How does an antibody hold a surface where acidic and basic side chains lie beside a nonpolar patch? That is the problem posed by this mostly helical site on a CARD domain-containing protein from Rhabditida.

Target sequence: MSISCSRSLADIRAEQADNLDRLRSTLETMNLKDLVPILVARNVLKSYEMGAVYAKESTQAQVDALICLLKTKNHWVGPMTDALIRNGQAPVAKMLLQMQQTSSA

Starting antibody Fv: VH: QVELVQSGAEVKKPGESLKISCKGSGYSLGYYRFGWVRQAPGKGLEWMGIINLNKGTTRYSPSFQGQVTISADKSISTAYLQWSSLKASDTAMYYCATFYRRRYYLDYWGQGTLVTVSS VL: DIALTQPASVSGSPGQSITISCTGTSSDVALLLMVSWYQQHPGKAPKLMIYDVRKRPSGVSNRFSGSKSGNTASLTISGLQAEDEADYYCSSFKISTGNVVFGGGTKLTVL

Folding the sequences together gives this model.
Amino acid sequence: MSISCSRSLADIRAEQADNLDRLRSTLETMNLKDLVPILVARNVLKSYEMGAVYAKESTQAQVDALICLLKTKNHWVGPMTDALIRNGQAPVAKMLLQMQQTSSA
Amino acid sequence: QVELVQSGAEVKKPGESLKISCKGSGYSLGYYRFGWVRQAPGKGLEWMGIINLNKGTTRYSPSFQGQVTISADKSISTAYLQWSSLKASDTAMYYCATFYRRRYYLDYWGQGTLVTVSS
Amino acid sequence: DIALTQPASVSGSPGQSITISCTGTSSDVALLLMVSWYQQHPGKAPKLMIYDVRKRPSGVSNRFSGSKSGNTASLTISGLQAEDEADYYCSSFKISTGNVVFGGGTKLTVL
Repeated sequence: MSISCSRSLADIRAEQADNLDRLRSTLETMNLKDLVPILVARNVLKSYEMGAVYAKESTQAQVDALICLLKTKNHWVGPMTDALIRNGQAPVAKMLLQMQQTSSA
Repeated sequence: QVELVQSGAEVKKPGESLKISCKGSGYSLGYYRFGWVRQAPGKGLEWMGIINLNKGTTRYSPSFQGQVTISADKSISTAYLQWSSLKASDTAMYYCATFYRRRYYLDYWGQGTLVTVSS
Repeated sequence: DIALTQPASVSGSPGQSITISCTGTSSDVALLLMVSWYQQHPGKAPKLMIYDVRKRPSGVSNRFSGSKSGNTASLTISGLQAEDEADYYCSSFKISTGNVVFGGGTKLTVL
């Protein structure tokens, strides 16, 4: 039996928050009206949360709001990966998935 | 925080072997990975490779694969960089540096080990 | 393969703001998600100044800030001081290979 270090739930949440912050500049280049509805359809966000994101006055404020909302959600990685791929951001989606996997190094 | 203390400067001749060390200490050291960085005189930083002290796994930069050996002794929290046959072009400053798992930046650096290889 | 391009040198006068660029190729967009910046004074080890594009470690002056636009990351130093004269390296991490990539370095001169 190999011994491996378990991550606490708090560690997992902190790592996921870091990963969301890393998506900022990619999200700022995207049309959020092509991305956020996928997150609603995949039950990560509610329709009123989508409305709250769109109500912000700038792309930067909309991305900030989106990131802040996602930091409170469980299981956002799969839906975000799907949304990124559908919006031509496959290299970023691949890196996000690599960040989720247990690394030997 | 982590502290990294490297072995002292080395003066060698071409063809000699060499093993330099980097000893780490501090809180949560087991979550840190150790990397080696070369800086030739007057030149920039070059990534050489990384080791996970706990697993012993290494990954080498393609430029250094087969040119050096990275190893570790977990029991004394020490990483090593080793040459079987030094060349004059190996003259450089060698730094060890660490990053915490899943954090992708080098937050702690050793003081450097100057290796001089000349006839 | 993957390269991060920096200007060889930049200069500024005390009190000015200067910006050092770090440009990847278009195929490296994902690489630029995790840019870090290192300051190196002559004869000293590098010191981490910025990580994850814009975050500052504890103890680093808020005169140092980071940003990214497209495939270019930038380090901005405001209120330039003589002690800021050093070499600056950008860096990123390629998760698939476990390798760090360094830019070529930029020599900052304070006139």

All structures and binding effects here are computational predictions, with no experimental measurements behind them. Numbering is sequential along each chain, and the parent is the best design so far.

Problem: Light-chain A30 in CDR-L1 rests against target P91, V92 and M95. What does A to V at position 30 do?

Solution: Predicted binding is improved, and this design becomes the parent. Valine touches the same residues, probably filling the nonpolar patch more fully. Light-chain L33 gains target V92, while light-chain M34 loses target M95.

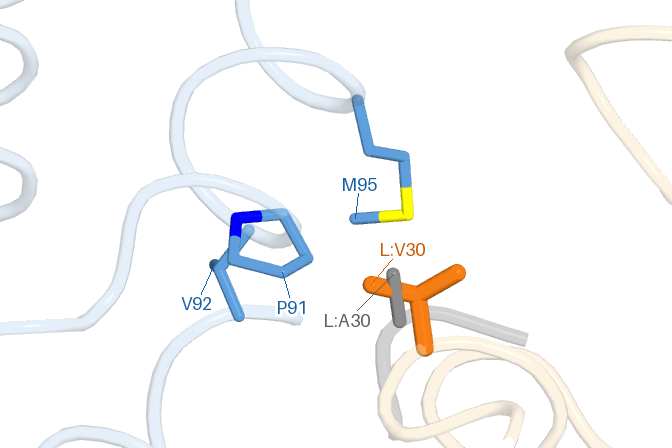
Light-chain A to V at position 30, with the old side chain gray, the new one orange, and target P91, V92 and M95 blue. Throughout, dashed lines are the polar contacts of just the one model drawn; the text follows the consensus of the predictions, so the two can differ.

Problem: Heavy-chain G30 in CDR-H1 has no lasting target contact. Does G to T at position 30 matter?

Solution: Predicted binding is essentially unchanged, so the parent stays. Threonine does not engage the target either.

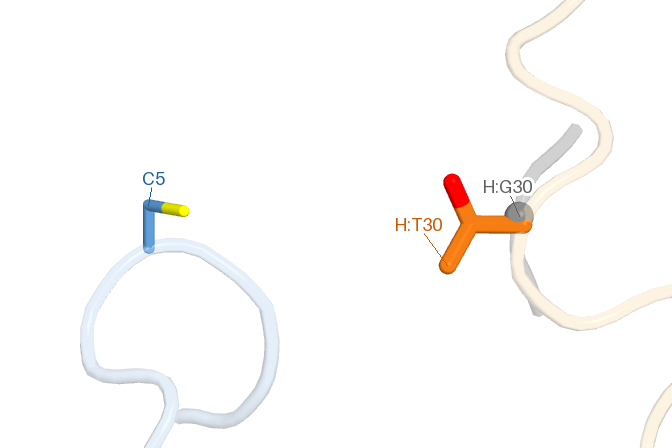
Heavy-chain G to T at position 30, with target C5.

Problem: Heavy-chain T57 in CDR-H2 lies off the interface. What about T to A at position 57?

Solution: The design ranks about level and is not kept. Alanine likewise finds no partner.

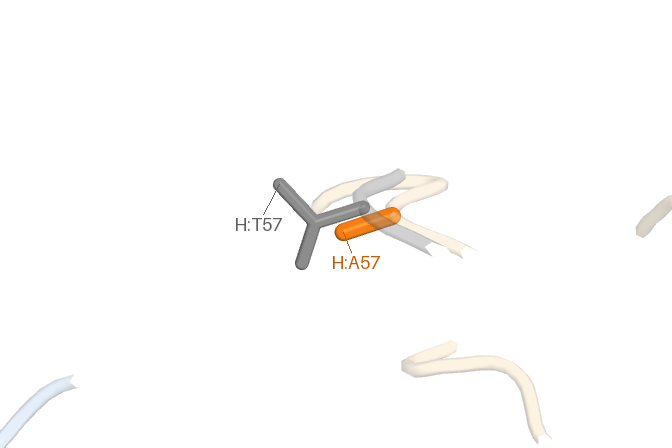
Heavy-chain T to A at position 57.

Problem: Heavy-chain Y104 in CDR-H3 touches target R22 and M99, and light-chain F93 touches target A105. What follows from Y to E at position 104 with F to Y at position 93?

Solution: The pair is computed to be strongly unfavorable, and no reliable binding arrangement emerges. Trading an aromatic ring for charge beside methionine may be costly, but neither edit is isolated.

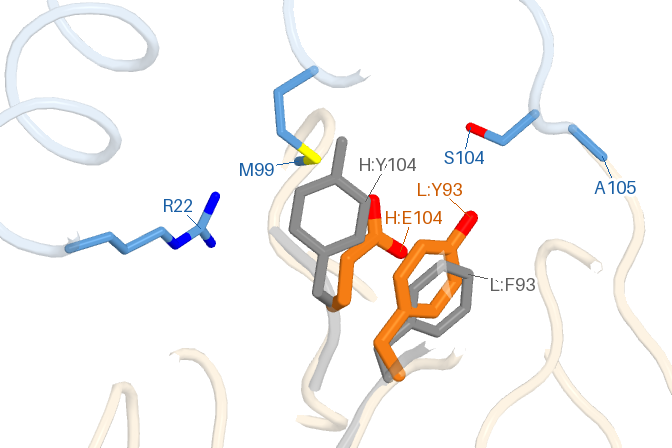
Heavy-chain Y to E at position 104 and light-chain F to Y at position 93, with target R22, M99 and A105.

Problem: Heavy-chain R101 in CDR-H3 forms a salt bridge with target E15 and lies against the like-charged target R7. How does R to K at position 101 fare?

Solution: Predicted affinity is lower. Lysine loses both contacts and only grazes target S103, suggesting that the bridge needs arginine's reach.

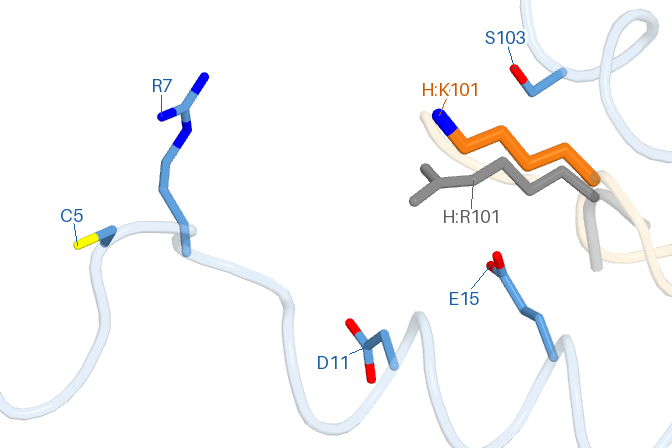
Heavy-chain R to K at position 101, with target R7, E15 and S103.

Problem: Light-chain I95 in CDR-L3 covers target M95, Q98 and M99. What happens with I to T at position 95?

Solution: Predicted binding is greatly reduced. Threonine hydrogen-bonds to target Q98 but loses M99. The polar bond apparently cannot replace the nonpolar coverage.

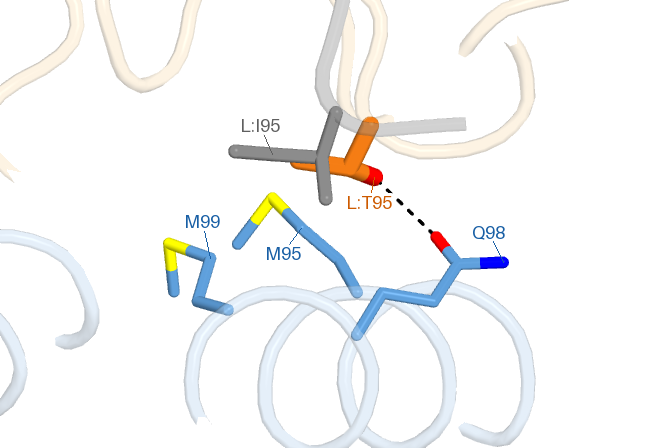
Light-chain I to T at position 95, with target M95, Q98 and M99.

Problem: Light-chain V35 in CDR-L1 makes no persistent target contact. What does V to M at position 35 do?

Solution: The design ranks far lower. Methionine also stays off the target, and light-chain V29 loses target P91, so the extra bulk may disturb the loop.

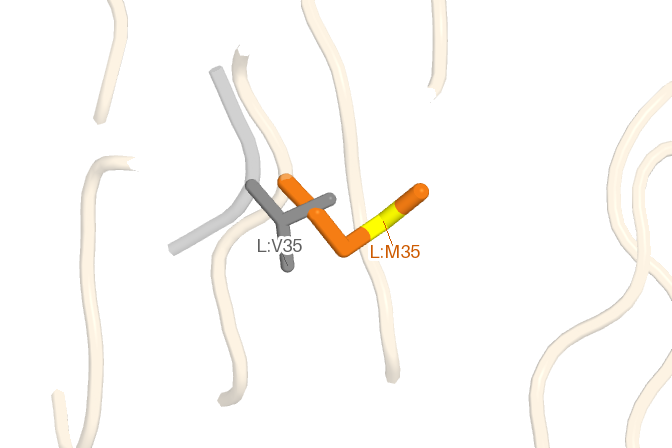
Light-chain V to M at position 35.

Problem: Light-chain R54 in CDR-L2 sits near another positive charge, target R24. What comes of R to G at position 54?

Solution: The predicted effect is negative. Glycine removes the repulsion but touches nothing, and may leave the loop too flexible.

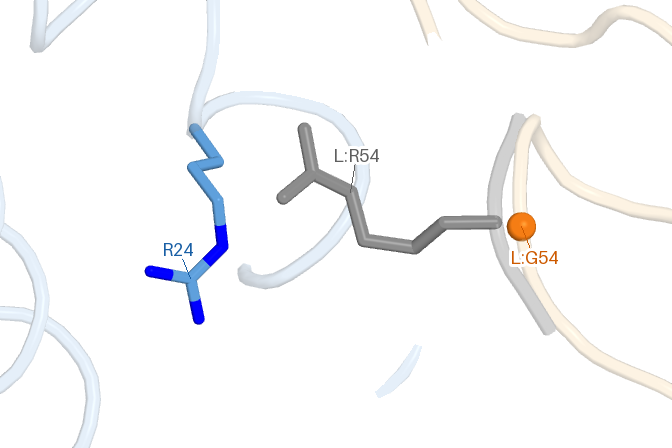
Light-chain R to G at position 54, with target R24.

Problem: Heavy-chain R102, near target R7, pairs with target E15 and hydrogen-bonds to R22 and the backbone of M99, Q100 and Q101. Heavy-chain Y104 touches target R22 and M99. What about R to S at position 102 with Y to I at position 104?

Solution: Predicted affinity is much lower, and the complex cannot be placed with confidence. Serine is probably too short for that network, though either edit could be responsible.

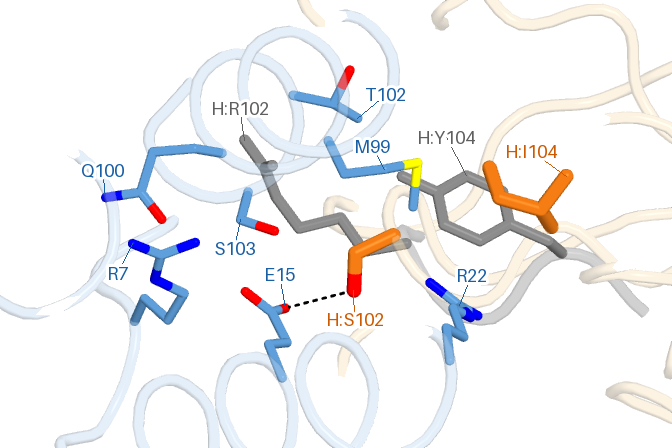
Heavy-chain R to S at position 102 and Y to I at position 104, with target E15, R22 and M99.

Problem: Heavy-chain R33 brushes target A105, and light-chain M34 lies against target R22 and M99. How does R to N at position 33 fare with M to E at position 34?

Solution: The design ranks far lower. Glutamate forms a salt bridge with target R22 but loses M99, and the antibody shifts. Lost nonpolar contact may contribute, although the edits cannot be separated.

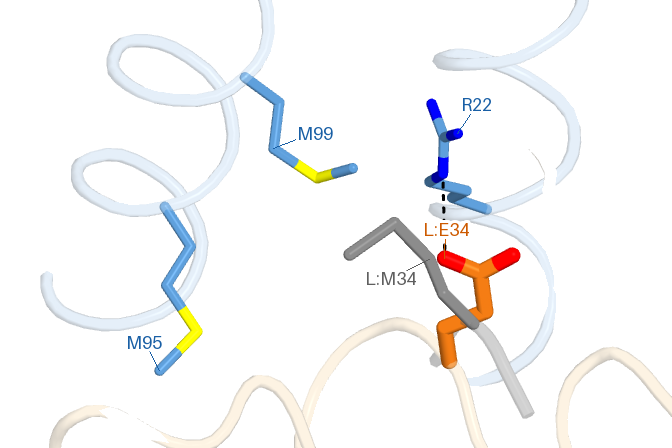
Light-chain M to E at position 34, with target R22, M95 and M99.

Problem: Neither heavy-chain S28 in CDR-H1 nor heavy-chain R59 in CDR-H2 holds the target. What follows from S to L at position 28 with R to N at position 59?

Solution: Predicted binding is sharply reduced. Neither new residue engages the target, and contacts elsewhere with target D21, R22 and Q101 are lost. The local contacts do not explain why.

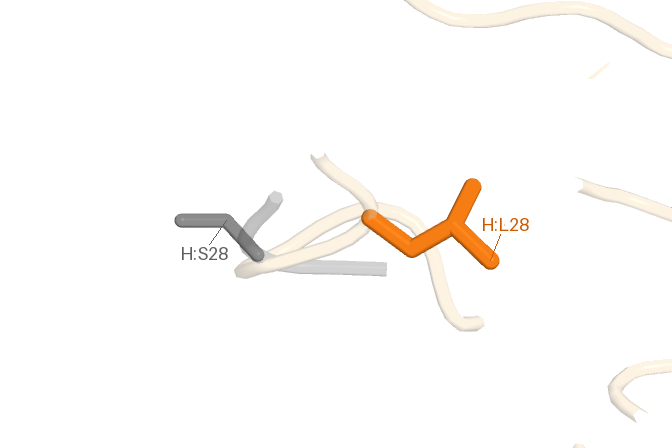
Heavy-chain S to L at position 28, with the old binder laid onto the new pose.

Problem: Light-chain L33 in CDR-L1 leans on target V92 and M95. What does L to Q at position 33 do?

Solution: The edit is computed to be unfavorable. Glutamine hydrogen-bonds to target S25 and T26 but gives up V92. Those bonds may not repay the cost of taking an amide out of water.

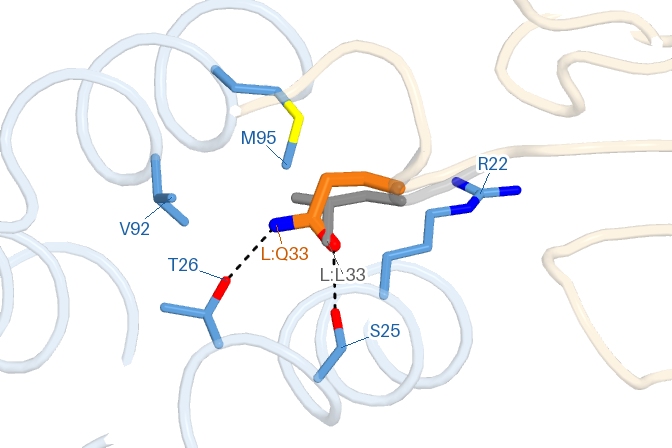
Light-chain L to Q at position 33, with target S25, T26, V92 and M95.

Problem: Heavy-chain R102 holds target E15 and the backbone from M99 to Q101 while lying near target R7. Light-chain S96 grazes target Q98. What about R to K at position 102 with S to D at position 96?

Solution: Predicted affinity is higher, and both edits pass into the new parent. Lysine keeps the hydrogen bonds, losing both the salt bridge to target E15 and the closeness to R7. Aspartate still only grazes target Q98. Less repulsion may help, but neither edit can be credited alone.

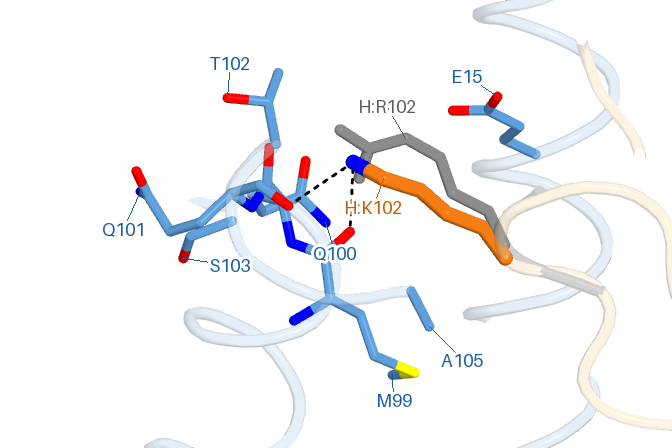
Heavy-chain R to K at position 102, with target E15, M99, Q100 and Q101.

Problem: Heavy-chain F99 in CDR-H3 touches target A105, and light-chain D96 brushes target Q98. What comes of F to Y at position 99 with D to S at position 96?

Solution: The predicted effect is negative. Both positions keep their contacts, but heavy-chain R103 loses its bond to target R22, and heavy-chain Y104 no longer rests on target A105. Either the added ring hydroxyl or the lost charge could be responsible.

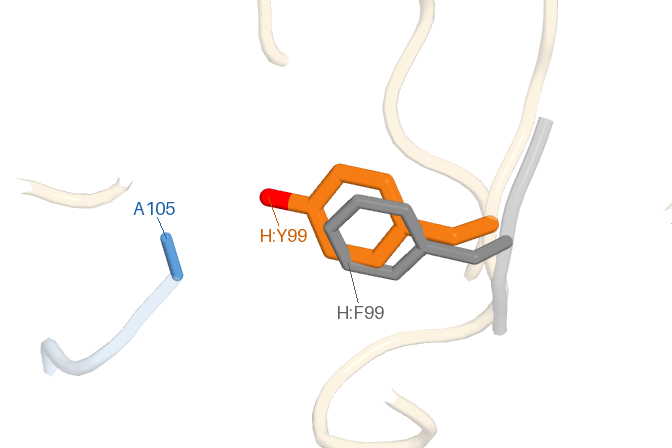
Heavy-chain F to Y at position 99, with target A105.

Problem: Light-chain V30 sits on target P91, V92 and M95. How does V to E at position 30 fare?

Solution: Predicted binding is reduced. Glutamate retains only target M95, consistent with this patch preferring a nonpolar partner.

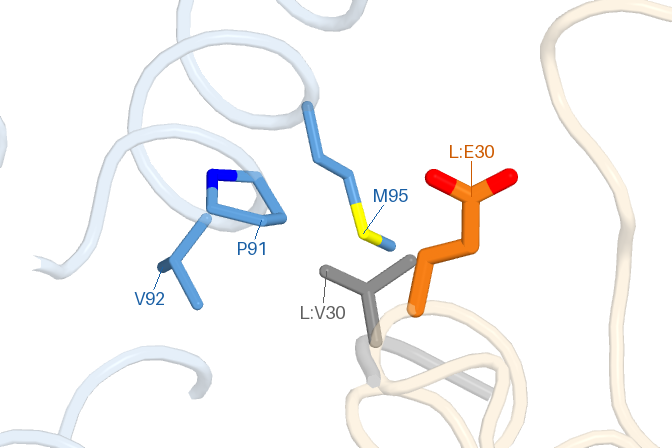
Light-chain V to E at position 30, with target P91, V92 and M95.

Problem: Light-chain K55 in CDR-L2 forms salt bridges with target D18 and D21. What happens with K to Y at position 55?

Solution: The design ranks lower. Tyrosine merely skims target D21 and R24, and the loss of charge pairing is the likely cost.

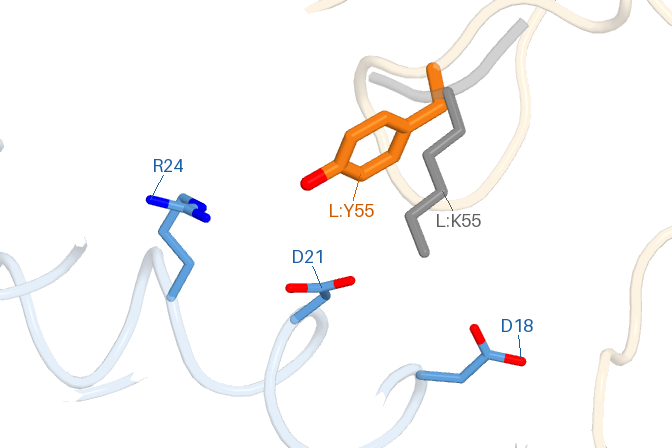
Light-chain K to Y at position 55, with target D18, D21 and R24.

Problem: Heavy-chain Y31 in CDR-H1 lies against target R7. Does Y to N at position 31 matter?

Solution: Predicted binding is about unchanged, and the parent stays. Asparagine only brushes target S4, while a new hydrogen bond from heavy-chain K102 to target S104 may compensate.

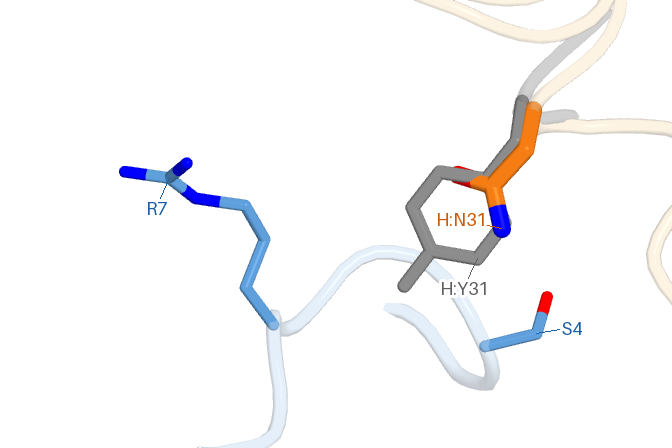
Heavy-chain Y to N at position 31, with target S4 and R7.

Problem: Heavy-chain S28 has no stable target contact, while the backbone of heavy-chain R103 hydrogen-bonds to target R22. What about S to R at position 28 with R to I at position 103?

Solution: The pair is computed to be strongly unfavorable. Neither new residue holds the target, and CDR-H3 neighbors lose contacts with target E15, R22 and A105. Branched isoleucine may reshape the loop, but its share is uncertain.

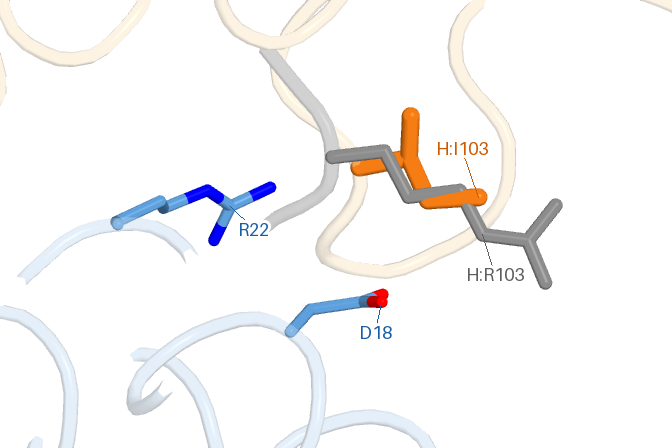
Heavy-chain R to I at position 103, with target D18 and R22.

The best design ranks far higher than the start. It combines light-chain A to V at position 30, light-chain S to D at position 96 and heavy-chain R to K at position 102.

Final sequence: VH: QVELVQSGAEVKKPGESLKISCKGSGYSLGYYRFGWVRQAPGKGLEWMGIINLNKGTTRYSPSFQGQVTISADKSISTAYLQWSSLKASDTAMYYCATFYRKRYYLDYWGQGTLVTVSS VL: DIALTQPASVSGSPGQSITISCTGTSSDVVLLLMVSWYQQHPGKAPKLMIYDVRKRPSGVSNRFSGSKSGNTASLTISGLQAEDEADYYCSSFKIDTGNVVFGGGTKLTVL

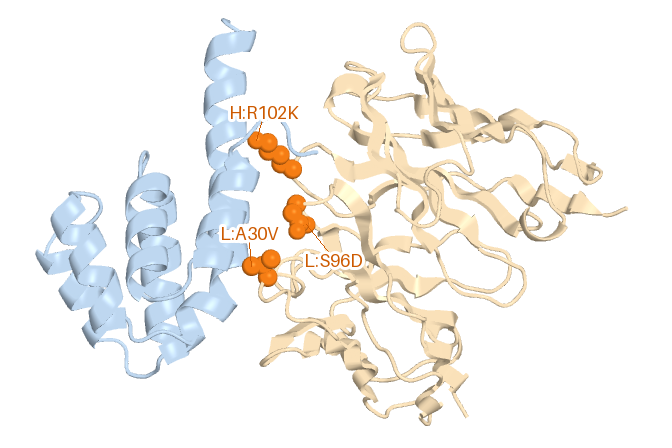
The final complex, with the target pale blue, the binder pale orange and side chains that differ from the start as orange spheres.

The predictions favor nonpolar side chains at light-chain V30, L33 and I95 to cover the target helix from P91 to M99. For the charged surface, they favor light-chain K55 opposite target D18 and D21, and heavy-chain R101 opposite target E15. The best design also pairs light-chain D52 with target R22, bonds heavy-chain K102 to the target backbone, and rests aromatic heavy-chain Y104 on target M99 and A105. Heavy-chain K102 and light-chain D96 are supported as a pair.

The predictions disfavor polar or charged replacements on the nonpolar patch, even when these add hydrogen bonds. They also argue against glycine at light-chain position 54 and extra bulk at light-chain position 35, where loop shape may matter more than direct contact.